Nanobody designs on the helical face of a bacterial glutathione S-transferase

The nanobody in these notes covered a mostly helical patch of its target, where greasy side chains lay beside a cluster of acidic ones and a few basic ones, with a loop near the start of the chain at one edge. The target was a glutathione S-transferase from Pseudomonadota, one of a family of enzymes that attach glutathione to other molecules. Every structure and outcome here was computed by a model and none was measured, so whether any design really binds is unknown.

Target sequence: MKFYYSPGSRSSTVLWMLEEVGAPYDIELINLKAGAQRSPEYLAINPMGKVPAIAHNGAVVTETAAICCYLADAFPHAGLAPAIGDPLRGPYLKWLFYAPSCIEPAMIENAANIELTPRGMTGWGSYDRVMATLRGAVGKASPYLLGERFTTADVVIGATLRFGMSFKTIPELPEFVAYAERLEERPALQRQIAIEADYARQITG

Starting nanobody sequence: QVQLVESGGGLVQAGGSLRLSCAASGSFLSLYYRGWYRQAPGKQRELVAAIISRKRTKYADSVKGRFTLSRDNAKNTVYLQMNSLKPEDTAVYYCNVIAGGVYWGQGTQVTVSS

In silico complex, binder last:
Amino acid sequence: MKFYYSPGSRSSTVLWMLEEVGAPYDIELINLKAGAQRSPEYLAINPMGKVPAIAHNGAVVTETAAICCYLADAFPHAGLAPAIGDPLRGPYLKWLFYAPSCIEPAMIENAANIELTPRGMTGWGSYDRVMATLRGAVGKASPYLLGERFTTADVVIGATLRFGMSFKTIPELPEFVAYAERLEERPALQRQIAIEADYARQITG
Amino acid sequence: QVQLVESGGGLVQAGGSLRLSCAASGSFLSLYYRGWYRQAPGKQRELVAAIISRKRTKYADSVKGRFTLSRDNAKNTVYLQMNSLKPEDTAVYYCNVIAGGVYWGQGTQVTVSS
Repeated sequence: MKFYYSPGSRSSTVLWMLEEVGAPYDIELINLKAGAQRSPEYLAINPMGKVPAIAHNGAVVTETAAICCYLADAFPHAGLAPAIGDPLRGPYLKWLFYAPSCIEPAMIENAANIELTPRGMTGWGSYDRVMATLRGAVGKASPYLLGERFTTADVVIGATLRFGMSFKTIPELPEFVAYAERLEERPALQRQIAIEADYARQITG
Repeated sequence: QVQLVESGGGLVQAGGSLRLSCAASGSFLSLYYRGWYRQAPGKQRELVAAIISRKRTKYADSVKGRFTLSRDNAKNTVYLQMNSLKPEDTAVYYCNVIAGGVYWGQGTQVTVSS
């Protein structure tokens, strides 16, 4: 499996997911600061010019949450997804889509200090509604979003919260901090952080 | 765009102390994923210490107990307190941020004489 990666990007979420899965992968380092994501070679892989992307079994998969969903289903022995037909499959998928379709747009609208109108056109409602929804769900995590079992939902939502709190685009609410701290106990997340630090020293200038 | 400015390097005798500072400016500054690397002549840049999460700081084994990483979030500054310095600590010290890209300071020379 080839993994197109850059330190400190949304591809860090996929690196964590790969460490949770335990599948072998080869990193293709993409220097975003040098504009490598806009090269003709990379645009042939992902026409959006963004990381992450993976190449696996002759298919290219892009979009962070889609890649994480794919990996959980492609490596079912990792136990990171409810099965098709499981009552938890619907809530699981909802969280995977919630990050890119609700959390990220709300963060951008709030950070840009823009009020989008008419409000009925925004699928996420508002920043405050998204934060309240996350606070309620994360506050009930026991210890994870879907219950006792860690899933891809925790990878996607956990990474979004950690990035958001780190950049002050998501407030450091007590429930968010407690949840992130539980996730940071995971050896796979600790390995992801160490691997990222090692690749970062290869990016100059 | 993130800009990093290091200060506090210099010449010191073995057993001495230095305090390095790294002030960050620009847009989208992160609270975490900030730290120090060093590079001795002819060697690869190596991690010295980094803030890797809200409660976790990673130290290289060679500096544990001697170096302390701290931060002042109001000033967007991280500090490296270096105590009990040894000649093998001689290197150029670089601060960095790994968030929205990889950003490096210009480097500050630390020289430890025997």

Residues were numbered sequentially along each chain, not by an antibody scheme. In the starting model, CDR1 of the binder lay along target residues Ser166 to Glu172, CDR2 faced Glu181, Glu184 and Ile193, and CDR3 reached Pro7, Gly8, Lys33 and Ala200. Each design below was compared with the running best, which at first was this starting nanobody.

The first design carried L31Y+Y33R in CDR1 and S53R in CDR2. The modelled interaction got much weaker, and the running best stayed. Before the change, binder Leu31 paired backbone to backbone with target Ser166 and touched Lys168, Tyr33 lay on Ser166, and Ser53 hydrogen-bonded to Glu184. The model could not place the variant with confidence, so its new contacts are unknown. One possible reason is that the small Ser53 site had little room for a long arginine, even with an acid nearby.

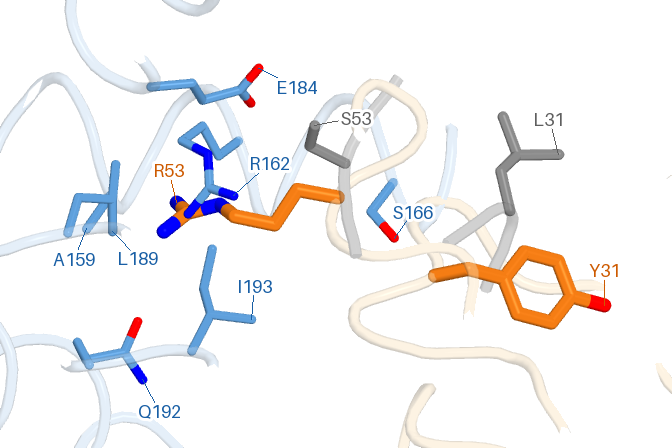
S53R and L31Y in close-up, with the old side chains gray, the new ones orange and target residues including Ser166, Glu184 and Ile193 blue, the variant laid onto the earlier design's pose. The close-ups each come from a single predicted structure, whose polar contacts are dashed; the text goes by what most predictions agree on, which may be fewer bonds.

Next came S53D+R54Y in CDR2 with V102A in CDR3. This was a far poorer predicted binder, and it was dropped. Ser53 had bonded to Glu184, Arg54 had rested on Val177, and Val102 had filled in against Pro7, Ala200 and Ile203. No reliable placement came back for the new side chains. Aspartate beside Glu184 would set like charges together, which may have contributed.

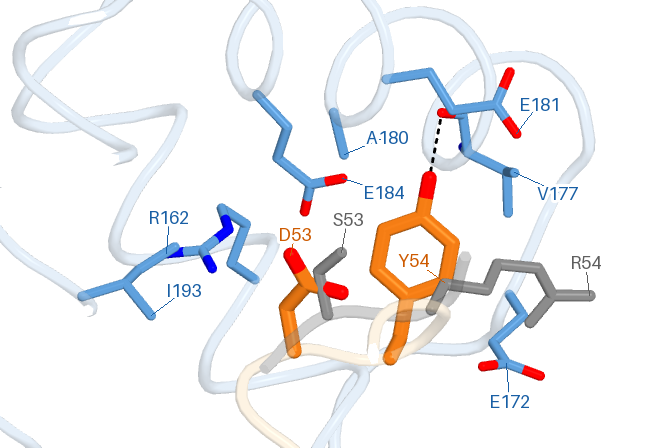
R54Y and S53D in close-up, with target residues including Glu172, Val177, Glu181 and Glu184.

The following design combined S53E in CDR2 with I98V+G100M in CDR3. Again there was a large predicted loss, and the running best was kept. Ile98 had touched Pro7, Glu196 and Ala200, while Gly100 had paired through its backbone with Gly8. The variant's pose was too uncertain to read. Glutamate, like aspartate, would have put a negative charge near Glu184, but the three changes cannot be separated.

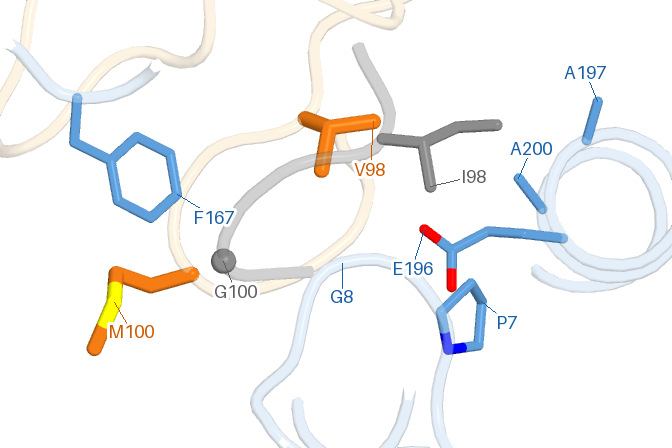
I98V and G100M in close-up, with target residues including Pro7, Gly8, Glu196 and Ala200.

L29I in CDR1 was then tried with G101D+Y103F in CDR3. By the score the design was plainly inferior, and it was not carried forward. Leu29 had made only light contact with Ser166 and Phe167, and isoleucine did little more than graze Ser166. Asp101 now lay against Lys33, and the backbone of Val102 gained a hydrogen bond to that lysine, while Phe103 lost most of the contact Tyr103 had made there. These contacts do not clearly explain the loss.

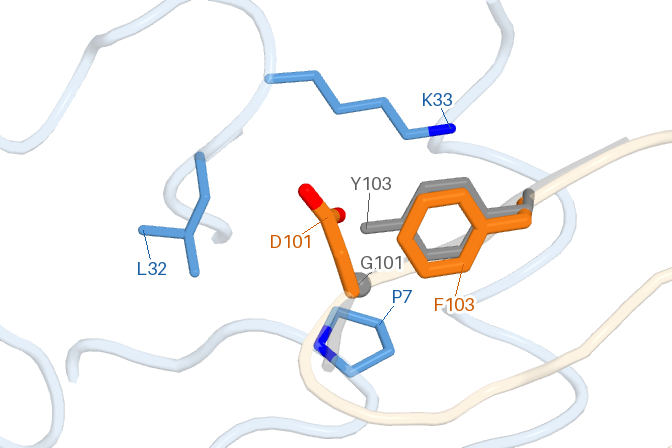
G101D and Y103F in close-up, with target residues Pro7, Leu32 and Lys33.

Y32F+Y33H in CDR1 and G100K in CDR3 made up the next design. The predicted effect was close to nil, so the running best stayed. Phe32 kept its contact with Ser166 but lost the hydrogen bond to Glu172, His33 left Ser166 for a light touch on Arg162, and Lys100 gave up the backbone pairing with Gly8. In return, Gly101 took up a backbone pairing with Gly8 and Ser30 bonded to Ser166. Gains and losses may simply have offset one another.

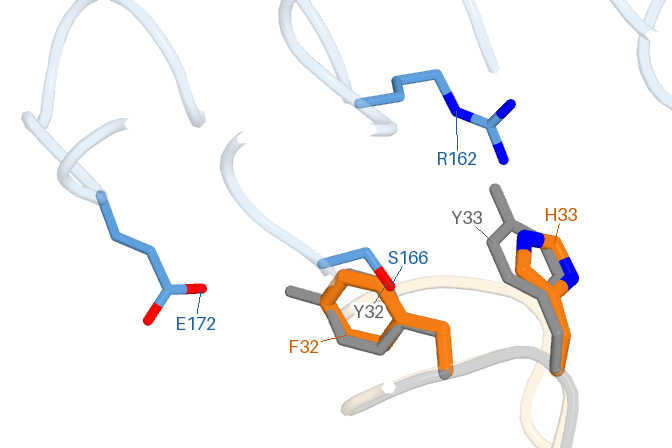
Y32F and Y33H in close-up, with target residues Arg162, Ser166 and Glu172.

The next set was L29S+L31F in CDR1 with A99I in CDR3. Here the modelled interaction got stronger, and this design became the running best. Ser29 hydrogen-bonded to Glu172 and to the backbone of Met165, and paired backbone to backbone with Ser166. Phe31 spread over Met165, Val177, Ala180 and Glu184, where Leu31 had met Ser166 and Lys168. Ile99 touched Ser166 as well as Phe167. A likely reason is the larger greasy surface at 31 and 99 together with the polar serine at 29, though no one change can be credited.

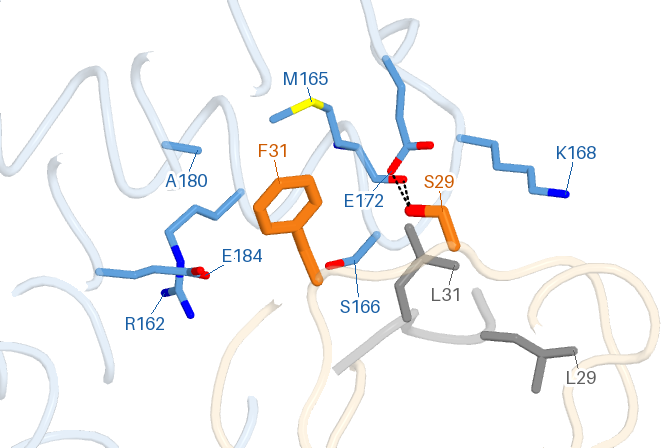
L31F and L29S in close-up, with target residues including Met165, Ser166, Glu172 and Glu184, the old binder laid onto the new pose.

On that background, F31L in CDR1 was joined by I52D+S53K in CDR2. The result was a much poorer predicted binder, and the change set was abandoned. Phe31 had its broad contacts to lose, Ile52 had sat on Ile193, and Ser53 had rested on Glu184. The variant had no trustworthy pose. Aspartate is a poor match for a greasy neighbour such as Ile193, which may be part of the reason.

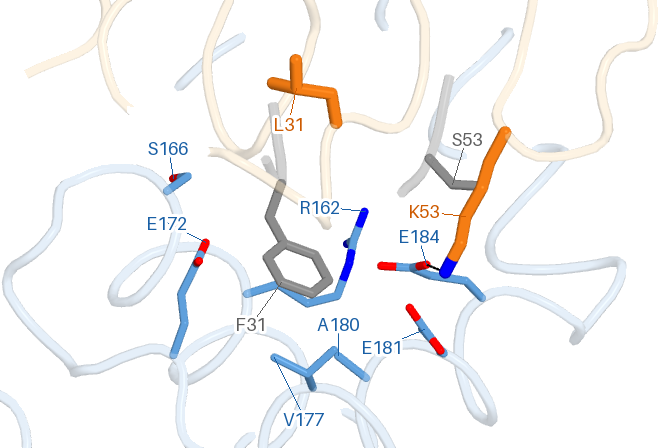
F31L and S53K in close-up, with target residues including Glu172, Val177, Ala180 and Glu184.

S27G in CDR1, R54K in CDR2 and V102Y in CDR3 followed. A large predicted loss resulted, and the running best was unchanged. Gly27 lost the hydrogen bond Ser27 had made to Lys168. Lys54 kept the salt bridge to Glu181 but not the one Arg54 had made to Glu172. Tyr102 bonded to Asn31 and touched Lys33 and Ile203, yet left Pro7 and Ala200. The bulkier, more polar tyrosine probably suited that greasy spot less well than valine.

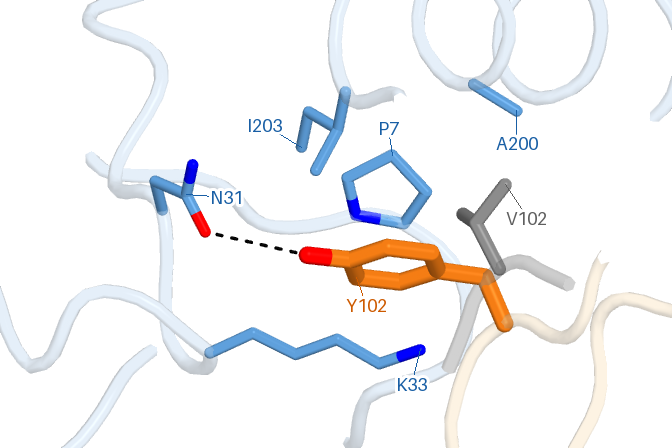
V102Y in close-up, with target residues Pro7, Asn31, Lys33, Ala200 and Ile203.

Y32P+Y33F in CDR1 was paired with K55R in CDR2. This design was superior by the score and became the new running best. Pro32 lay more firmly on Ser166 than Tyr32 had, Phe33 kept Tyr33's contacts with Ile193 and Ala197, and Arg55 kept the salt bridge to Glu181. Phe31 also reached Ser166 and Glu172, while Ser27 lost its bond to Lys168. Phe33 presumably suited its greasy neighbours without needing a hydroxyl, but the gain belongs to the set.

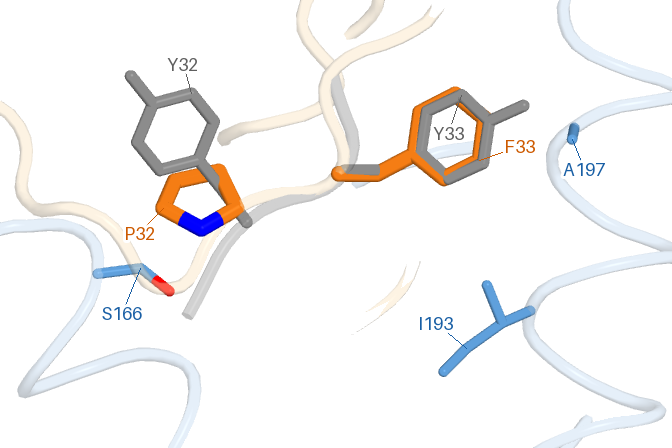
Y33F and Y32P in close-up, with target residues Ser166, Ile193 and Ala197.

Two tyrosines in CDR2, S53Y+R54Y, were tested with V102L in CDR3. The predicted effect was strongly negative, and nothing was carried over. Ser53 had touched Glu184, Arg54 had bridged to Glu172, and Val102 had covered Pro7, Ala200 and Ile203. The model gave no dependable view of the replacements. Tyrosine at 54 removes a positive charge facing acids, a plausible cost.

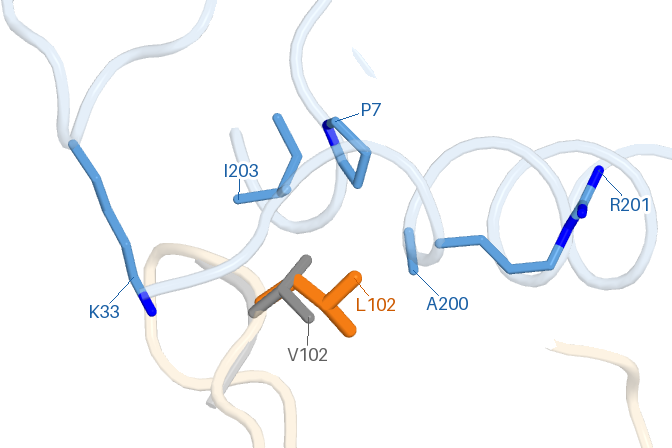
V102L in close-up, with target residues including Pro7, Lys33, Ala200 and Ile203, the variant laid onto the earlier design's pose.

F31M in CDR1 then went in with I99H+G100F in CDR3. The modelled interaction became much weaker, so the running best held. Met31 barely met Ser166, whereas Phe31 had covered Met165, Ser166, Glu172, Val177 and Ala180. His99 stayed on Ser166 and Phe167 and added a hydrogen bond to Ser166, and Phe100 kept the backbone pairing with Gly8. The lost coverage at 31 is the likeliest reason.

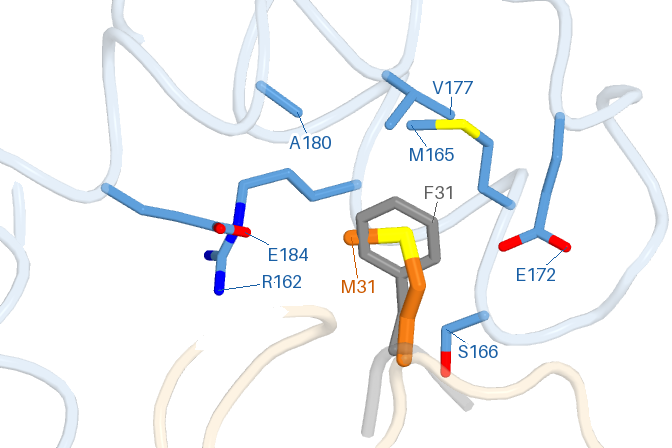
F31M in close-up, with target residues including Met165, Glu172, Val177 and Ala180.

The next design held F33I in CDR1, S53H in CDR2 and G101Y in CDR3. It was predicted to bind far less well and was set aside. Phe33 had rested on Ile193 and Ala197, Ser53 on Glu184, and Gly101 had paired by backbone with Gly8. With no confident placement of the variant, the contacts offer no explanation. A bulky side chain in place of Gly101 may have disturbed the close approach to Gly8.

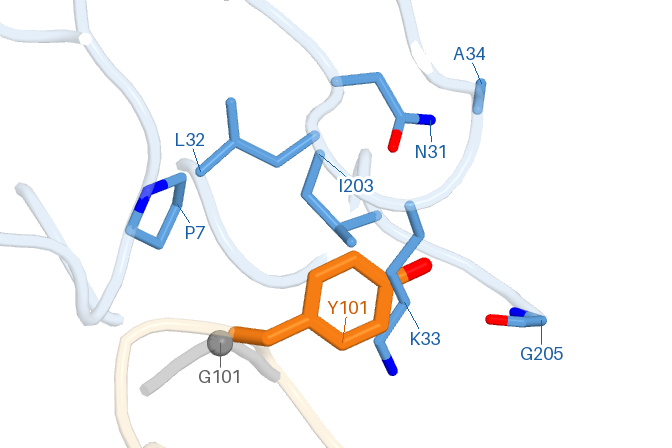
G101Y in close-up, with target residues including Pro7, Leu32, Lys33 and Ile203, the variant laid onto the earlier design's pose.

S29A+P32V in CDR1 and G101P in CDR3 came next. There was a steep predicted loss, and the running best remained. Ala29 kept contact with Ser166 but lost the hydrogen bonds to it and to the backbone of Met165. Val32 still lay on Ser166, and Pro101 held no steady contact in place of the pairing with Gly8. Alanine lacks serine's hydroxyl, which fits part of the loss.

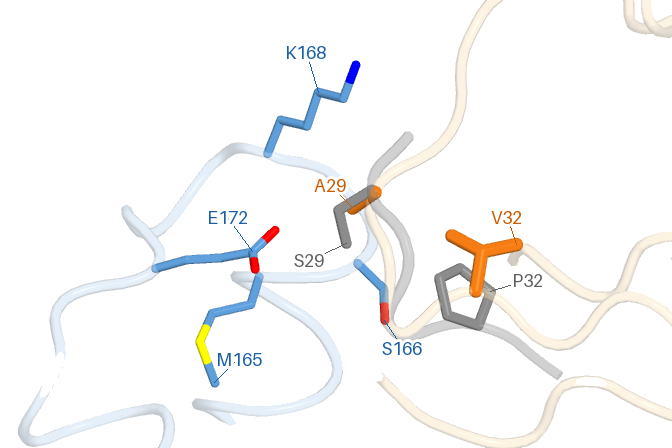
S29A and P32V in close-up, with target residues Met165, Ser166, Lys168 and Glu172.

F31R in CDR1, R54K in CDR2 and G101E in CDR3 were introduced together. This was a better predicted binder, and it became the running best. Arg31 formed a salt bridge with Glu184 and touched Met165 and Glu172, despite the like charge of Arg162 nearby. Lys54 bridged to Glu181, and Glu101 lay on Lys33 in place of Gly101's pairing with Gly8. Ile52 moved from Ile193 to Gln190 and Ala194. Better-matched charges probably helped, though the three changes were not tested apart.

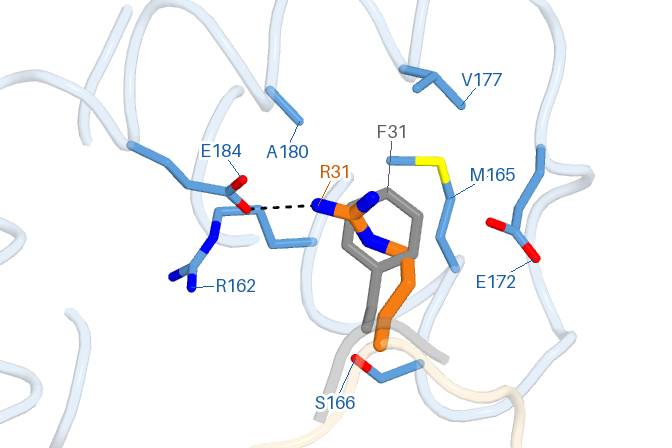
F31R in close-up, with target residues including Arg162, Met165, Glu172 and Glu184.

Then R31L+P32V in CDR1 was tried with E101N in CDR3. By the score it was far inferior, and the running best stood. Leu31 held no steady contact and lost the salt bridge to Glu184. Val32 still met Ser166 and Asn101 still met Lys33, but Asn101 had no charge to offer. Ser29 lost its bond to the backbone of Met165, and Phe33 left Ile193. Losing charge at 31 and 101 is a reasonable explanation.

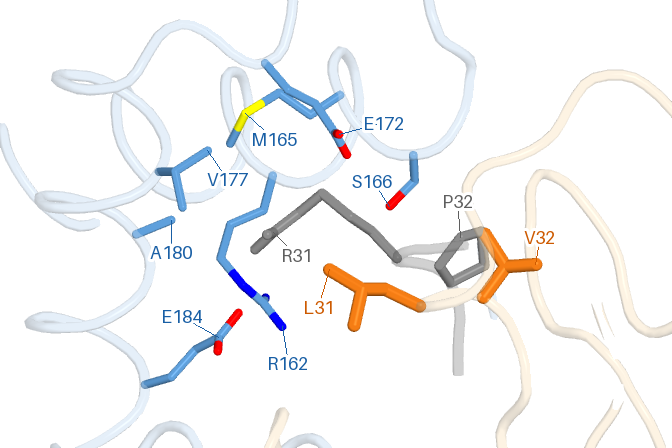
R31L and P32V in close-up, with target residues including Met165, Ser166, Glu172 and Glu184.

The overall best was therefore the design that introduced F31R+R54K+G101E, on top of L29S+L31F+A99I and Y32P+Y33F+K55R. Its predicted gain over the starting nanobody was large, and its modelled interface was confident.

Final nanobody sequence: QVQLVESGGGLVQAGGSLRLSCAASGSFSSRPFRGWYRQAPGKQRELVAAIISKRRTKYADSVKGRFTLSRDNAKNTVYLQMNSLKPEDTAVYYCNVIIGEVYWGQGTQVTVSS

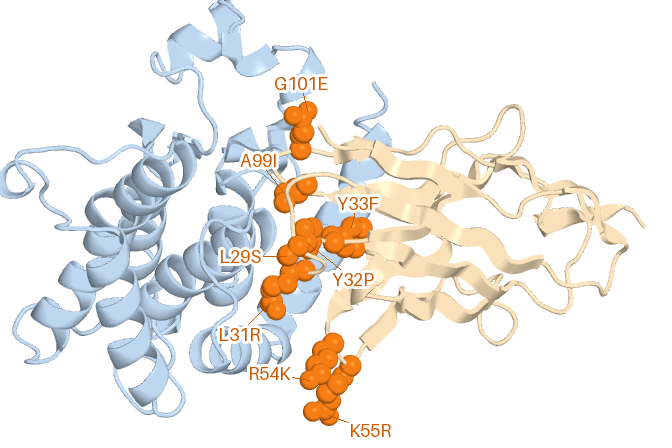
The whole final complex, with the target pale blue, the binder pale orange and the side chains that differ from the start shown as orange spheres.

For this target, the predictions favor a binder whose CDR1 carries much of the interface. Position 29 did best as a small polar serine near Met165 and Ser166. Position 31 needed reach: phenylalanine covering the greasy patch, or arginine pairing with Glu184, served better than leucine or methionine. Proline at 32 and phenylalanine at 33 suited Ser166 and the Ile193–Ala197 patch, while valine at 32 and isoleucine at 33 appeared only in losing sets.

In CDR2, a positive charge at 54 and 55 suited the acidic cluster. Lysine at 54 appeared in both a losing and a winning set, so its value depended on its companions or was masked by them. Serine at 53 is best left alone, since acidic, basic and aromatic replacements all came in much weaker designs, though never by themselves. A greasy residue at 52 is the safer choice.

In CDR3, the predictions favor isoleucine at 99 and valine at 102, where smaller, larger and more polar replacements all sat in losing sets. Glutamate at 101 suited Lys33, but aspartate did not bring a gain in its own set, so negative charge alone is no guarantee. Glycine at 100 kept its backbone pairing with Gly8 and was never improved on. Because changes were always made in threes, these remain leanings to test one at a time, not settled rules.